Designing a minibinder against an HTH cro/C1-type protein from Bacillota

The surface covered by the binder is a largely nonpolar patch of the target, where helices carrying methionine, proline and isoleucine run into a valine-rich loop. The target is an HTH cro/C1-type domain-containing protein from Bacillota, and the sequence used may be just one domain of it. The binder is a helical protein of 82 residues.

Target sequence: MYIGDIIKAFREEHQLSQETFAAKAGLTVSEINTLEQNFQDGSSTPVPVAIRQIKGIAQAMEQPMPVIMSQIPSNQQVVVNVVAESDQPHAK

Starting binder: PTLAERVEAKYREFEAAGLGPEYQEAYRWERAAFEVVEADLERRIRSASGEERARLENNLAILRRWFIEHIEELLEDAAARQ

Predicted starting complex, target first:
Amino acid sequence: MYIGDIIKAFREEHQLSQETFAAKAGLTVSEINTLEQNFQDGSSTPVPVAIRQIKGIAQAMEQPMPVIMSQIPSNQQVVVNVVAESDQPHAK
Amino acid sequence: PTLAERVEAKYREFEAAGLGPEYQEAYRWERAAFEVVEADLERRIRSASGEERARLENNLAILRRWFIEHIEELLEDAAARQ
Repeated sequence: MYIGDIIKAFREEHQLSQETFAAKAGLTVSEINTLEQNFQDGSSTPVPVAIRQIKGIAQAMEQPMPVIMSQIPSNQQVVVNVVAESDQPHAK
Repeated sequence: PTLAERVEAKYREFEAAGLGPEYQEAYRWERAAFEVVEADLERRIRSASGEERARLENNLAILRRWFIEHIEELLEDAAARQ
């Protein structure tokens, strides 16, 4: 069950729109919609989720951040940020 | 120090601060969840290999950094309310 499934299940149970959930999470509606697609552009690669997004999702669900992070499958990448030029290539 | 050692140091720093019950409750709630997930990741890492192990190790590092920062935020918030 990917993070997008977790979000959608919570929204449907509490009858929240993507817009309302995004506001509660401090995220954009575009970010929530992207995560709920589960996969990148019709591929089998799960959409990566940033730590900032997990923190916001946990806030919206009133759950501890570690609990939400533990529910993400190991094949869904958790990233610090989505910028390709982060510390990866020249971090020292 | 290692991230695990930094987490332990933050436990001591927070508990030494003597903050009021609202902060203690938030801390205990988050710490309880953190420790359960930390132990689960450590267990999964021991039985994993290759890319799966690397992803789990990355997730454990991210979780530990998050918790360290979370404790720092609680301490900063408490100081701001003096």

All structures and effects described here are computed rather than measured, with each design judged at its predicted interface.

At the start, binder helix 2 lays W29, E30, A33 and V37 along a stretch of the target that includes P64, P66 and S70. Binder helix 3 brings R55, N59, I62, L63 and W66 against the neighbouring surface, including target I51, M65, M69 and V78, while binder E73 forms a salt bridge with target K55. Mutations always refer to the binder. Each mutant is made from the best design so far, the incumbent, and compared with it.

Mutant 1. E30D, in helix 2, is a poorer predicted binder than the starting design. The binder's glutamate rests against target P64, whereas the aspartate version cannot be placed on the target with confidence. Aspartate keeps the negative charge but is shorter by a methylene and less comfortable in a helix. Charge alone therefore seems insufficient here.

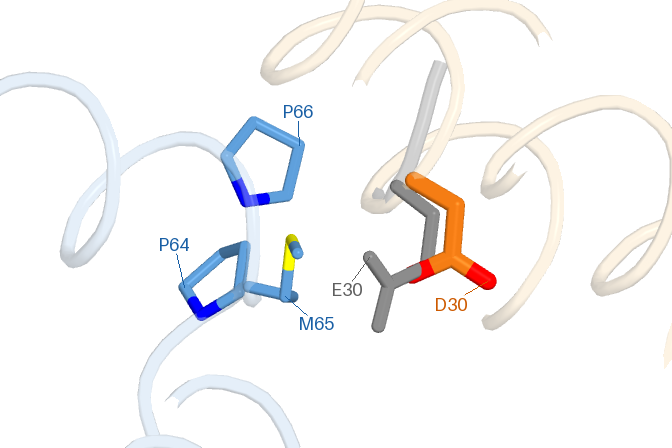
E30D overlaid on the incumbent's pose near target P64, M65 and P66, with the old side chain gray, the new one orange and target residues blue. These views use one predicted model apiece and draw its polar contacts as dashes; the text follows the consensus of the predictions, so the two can differ.

Mutant 2. E30K, at the same position, is expected to reduce affinity sharply. No reliable arrangement of the complex emerges. Lysine is long enough to reach target P64 and suits a helix, but it reverses the charge. Taken with aspartate, this suggests that both the reach and the acidic tip of glutamate count in this design.

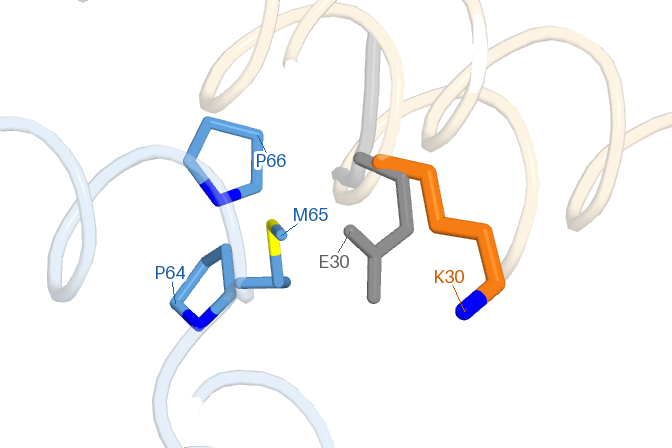
E30K overlaid on the incumbent's pose, with target P64, M65 and P66.

Mutant 3. With N59G, in helix 3, computed binding goes down steeply. The asparagine lies against target M69 and V78, and the mutant's position on the target is uncertain. Glycine offers no side chain to cover those nonpolar groups, and its flexible backbone tends to weaken helices. Either effect could contribute.

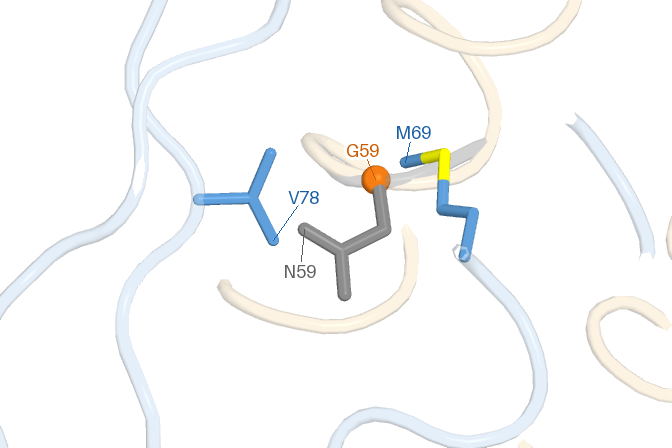
N59G superposed on the incumbent's pose, with target M69 and V78.

Mutant 4. A33I, in helix 2, is predicted to diminish binding. The alanine's methyl group nestles against target P64 and P66, but the isoleucine mutant yields no trustworthy complex. A larger hydrophobic group helps only where there is room for it, and branched isoleucine probably holds the helix away from the proline rings.

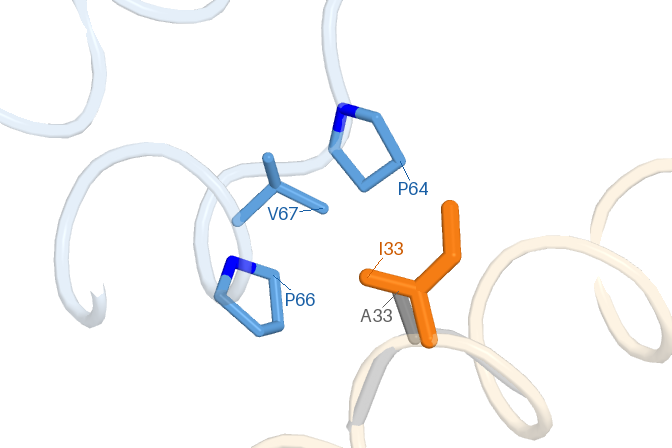
A33I overlaid on the incumbent's pose beside target P64, P66 and V67.

Mutant 5. R55Y+L56Q+L63M, all in helix 3, gives a poorer predicted binder. In the incumbent, binder R55 leans on target S74 and N75, binder L56 only grazes target S74, and binder L63 sits on target P66 and M69. The mutant has no dependable pose. A stiff ring may suit the polar loop less well than flexible arginine, or methionine may fit less snugly than leucine, but the three mutations cannot be separated.

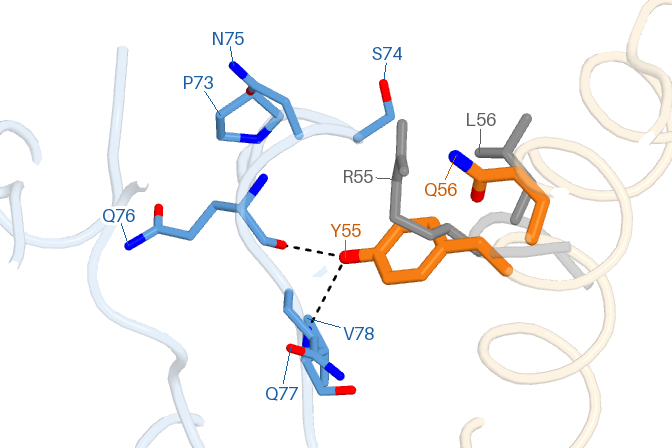
R55Y and L56Q beside the target segment from P73 to V78.

Mutant 6. L63P, in helix 3, is expected to reduce affinity severely. Leucine supplies a hydrophobic surface for target P66 and M69, and with proline the prediction settles on no clear binding mode. Proline lacks the backbone NH needed for helical hydrogen bonding, so it probably distorts this helix as well as removing the leucine contact. The starting design remains the incumbent.

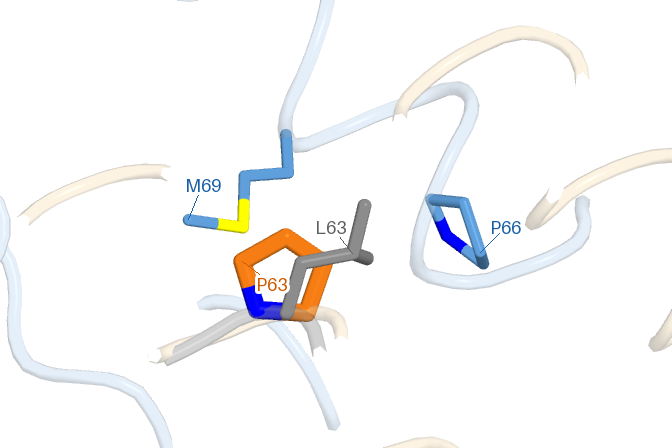
L63P superposed on the incumbent's pose, with target P66 and M69.

Mutant 7. F67M, in helix 3, is a better predicted binder. Neither the phenylalanine nor the methionine makes lasting contact with the target. The difference appears elsewhere, as binder E30 gains a hydrogen bond to the backbone of target M65. Replacing a rigid ring with a flexible chain may let the binder's helices settle differently, although that link is an inference. F67M is carried forward in the new incumbent.

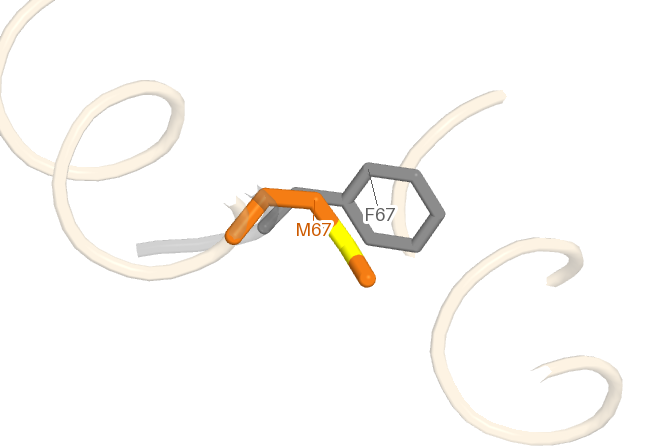
F67M in close-up, with no target residue near enough to be drawn.

Mutant 8. A33E, in helix 2, sends computed binding down a long way. Where alanine fits against target P64 and P66, glutamate leaves the complex without a credible pose. It adds both bulk and charge, and proline rings cannot donate hydrogen bonds to compensate a carboxylate shielded from water. Together with isoleucine, it points to a tight, nonpolar spot.

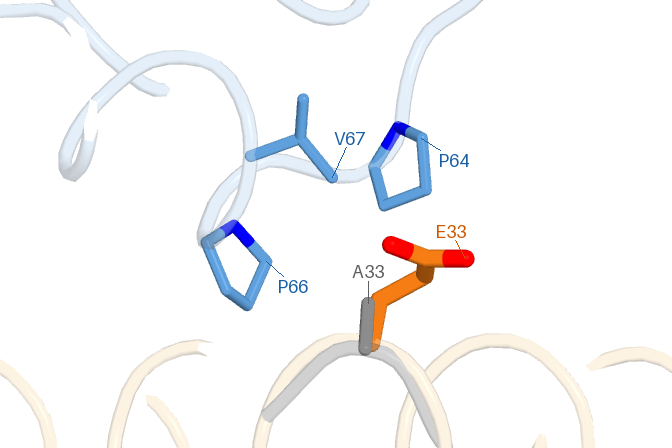
A33E overlaid on the incumbent's pose, with target P64, P66 and V67.

Mutant 9. W66Y, in helix 3, leaves predicted binding essentially unchanged. The binder's tryptophan covers target M65 and P66, and tyrosine keeps those contacts while also reaching target K55. Either aromatic ring seems able to provide the broad face that this patch accepts. The additional contact brings no clear advantage, so the incumbent keeps tryptophan.

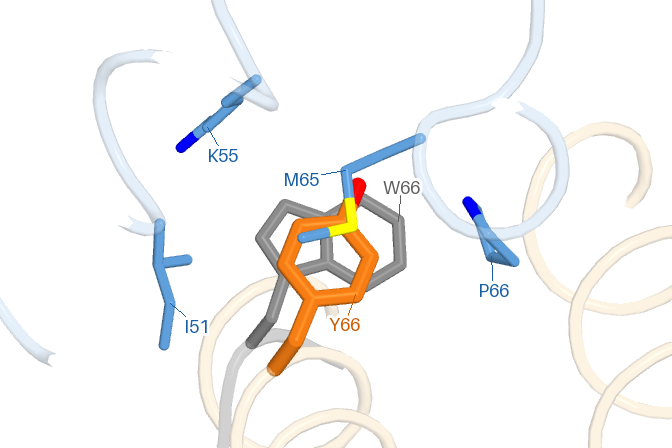
W66Y among target I51, K55, M65 and P66.

Mutant 10. V37I, in helix 2, is predicted to diminish binding greatly. Valine meets target P66 and S70, while the isoleucine mutant cannot be docked with any certainty. The two side chains are both hydrophobic and branched at the beta carbon, and they differ by just one methylene. The likely lesson is that a chemically conservative mutation can still be too large for a close fit.

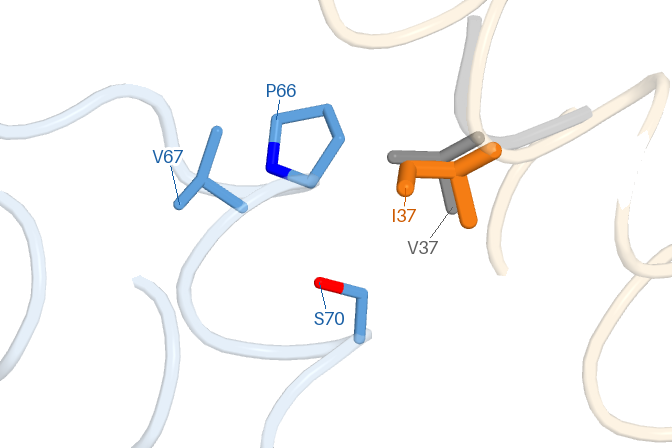
V37I beside target P66, V67 and S70.

Mutant 11. E30Y, in helix 2, is a much poorer predicted binder. In this incumbent the glutamate both touches target P64 and hydrogen-bonds to the backbone of target M65. With tyrosine, the pose becomes unreliable. A bulky neutral ring is unlikely to reproduce the geometry of that carboxylate, and the shorter and oppositely charged replacements also fall short, so the preference seems to involve both shape and chemistry.

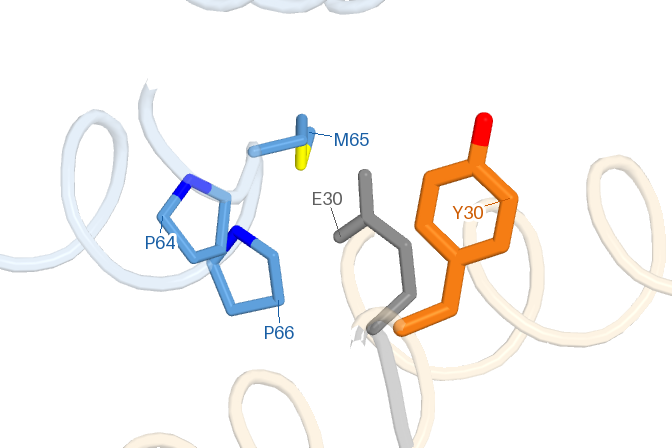
E30Y superposed on the incumbent's pose, with target P64, M65 and P66.

Mutant 12. A33S, in helix 2, is expected to reduce affinity. Serine touches target P64 and P66 just as alanine does, so the contacts alone do not explain the drop. Plausibly its hydroxyl is poorly satisfied against the nonpolar rings, and serine also favors helices less than alanine does.

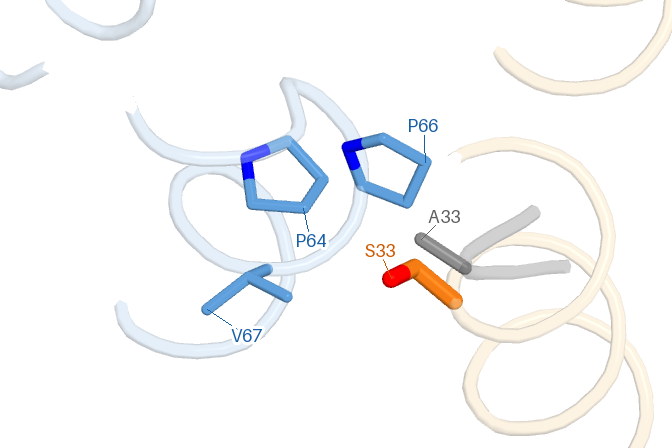
A33S next to target P64, P66 and V67.

Mutant 13. For A33T, at the same position, computed binding goes down. Threonine keeps the contact with target P64 but loses target P66. Its neighbours are affected too: binder W29 leaves target Q63, and binder E30 loses both its contact with target P64 and its hydrogen bond to target M65. The branched side chain appears to shift helix 2. Every replacement tried here is larger than alanine, and none matches it.

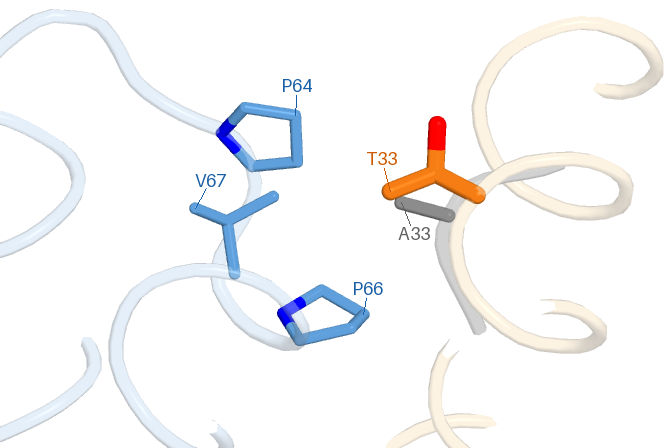
A33T shown with target P64, P66 and V67.

Mutant 14. W29R+F34Y+N59R, spanning helices 2 and 3, is predicted to boost binding substantially. Binder W29 lies across target E62, Q63 and P64, whereas its arginine replacement only brushes target P64. Binder position 34 scarcely reaches target P66 with either ring. At binder position 59, the incumbent's asparagine touches target M69, while arginine packs against target M69 and I72 and hydrogen-bonds to the backbone of target I72, P73 and Q76. Arginine suits such a loop because its long stem can cover nonpolar groups while its tip donates to exposed carbonyls. This is the likeliest source of the gain, although no mutant isolates it. The gain comes even though binder E30 loses its hydrogen bond and binder I62 loses contact with target M69. All three mutations enter the incumbent.

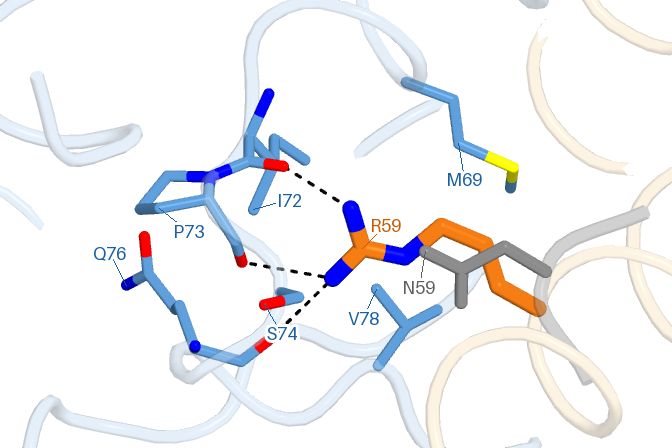
N59R with target M69, I72, P73, S74, Q76 and V78.

Mutant 15. V36K, in helix 2, is expected to enhance affinity. Neither side chain has a persistent contact with the target. Over on helix 3, however, binder N58 gains a hydrogen bond to the backbone of target V78, and binder R59 now packs against that valine as well. Lysine favors helices more than valine and may steady the binder, but the contacts do not show how the effect travels. V36K joins the incumbent.

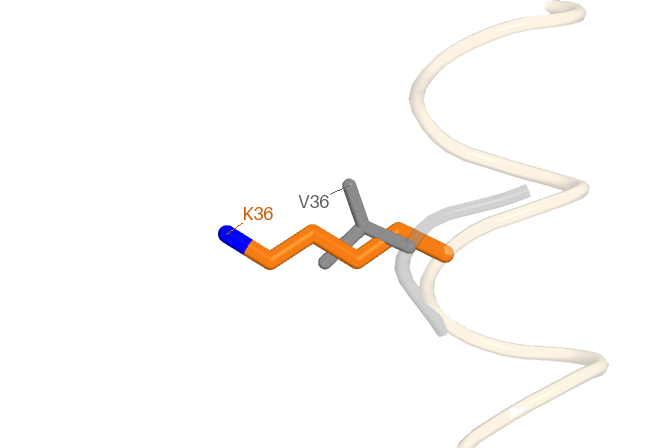
V36K in close-up, without any target residue close enough to appear.

Mutant 16. R59Q+I62E+L63M, all in helix 3, makes a far poorer predicted binder. In the incumbent, binder R59 holds the target loop, binder I62 covers target I51, V78, V79 and V80, and binder L63 rests on target P66 and M69. No convincing complex is found for the mutant. Glutamine has less reach and fewer hydrogen-bond donors than arginine, and glutamate would bring charge into a hydrophobic cluster. Both are plausible causes, but neither they nor the methionine can be judged separately.

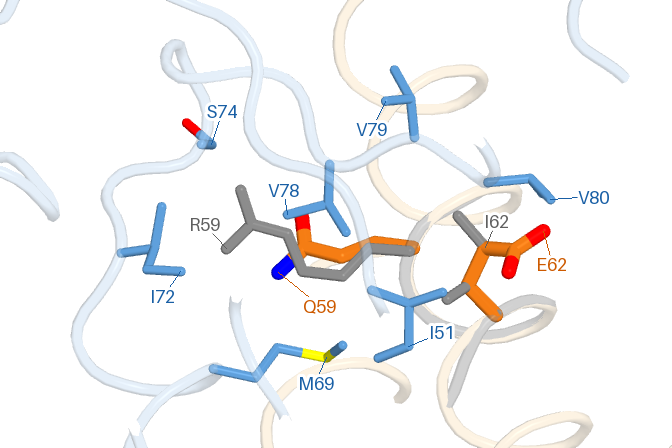
R59Q and I62E overlaid on the incumbent's pose, with target I51, M69, I72, S74, V78, V79 and V80.

The best design overall is mutant 15, which carries W29R+F34Y+V36K+N59R+F67M. It is a far better predicted binder than the starting design, and its interface is modelled with confidence.

Final binder: PTLAERVEAKYREFEAAGLGPEYQEAYRRERAAYEKVEADLERRIRSASGEERARLENRLAILRRWMIEHIEELLEDAAARQ

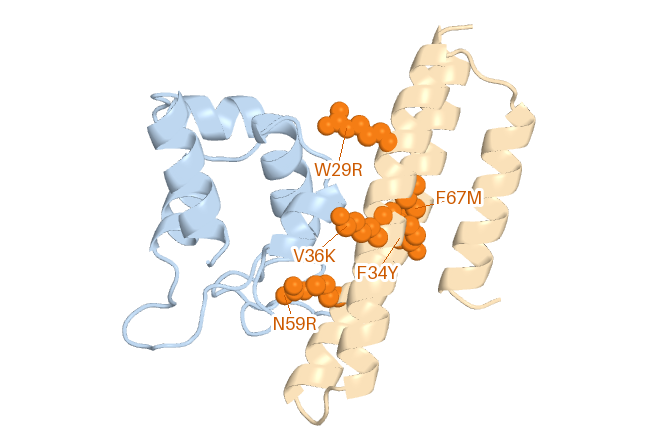
The final complex, with the target pale blue, the binder pale orange and side chains that differ from the start as orange spheres.

For this target, the predictions favor a close fit over the prolines and a firm hold on the loop. On binder helix 2, that means alanine at 33 against target P64 and P66, and valine at 37 against target P66 and S70, with R29 also touching the first proline. Glutamate is preferred at binder position 30 wherever it is tested, although it is not among the main final contacts.

On binder helix 3, the predictions favor hydrophobic I62 against target I51 and the loop valines, L63 against target P66 and M69, and an aromatic ring at 66 over target M65 and P66. Polar groups complete the modelled interface: binder R59 and N58 bond to the target loop's backbone, and binder E73 pairs with target K55. Away from the contact surface, binder M67 and K36 each improve computed binding, apparently indirectly. The predictions disfavor added bulk at binder positions 33 and 37, polarity at 33, glycine at 59, proline at 63 and, less certainly, charge at 62.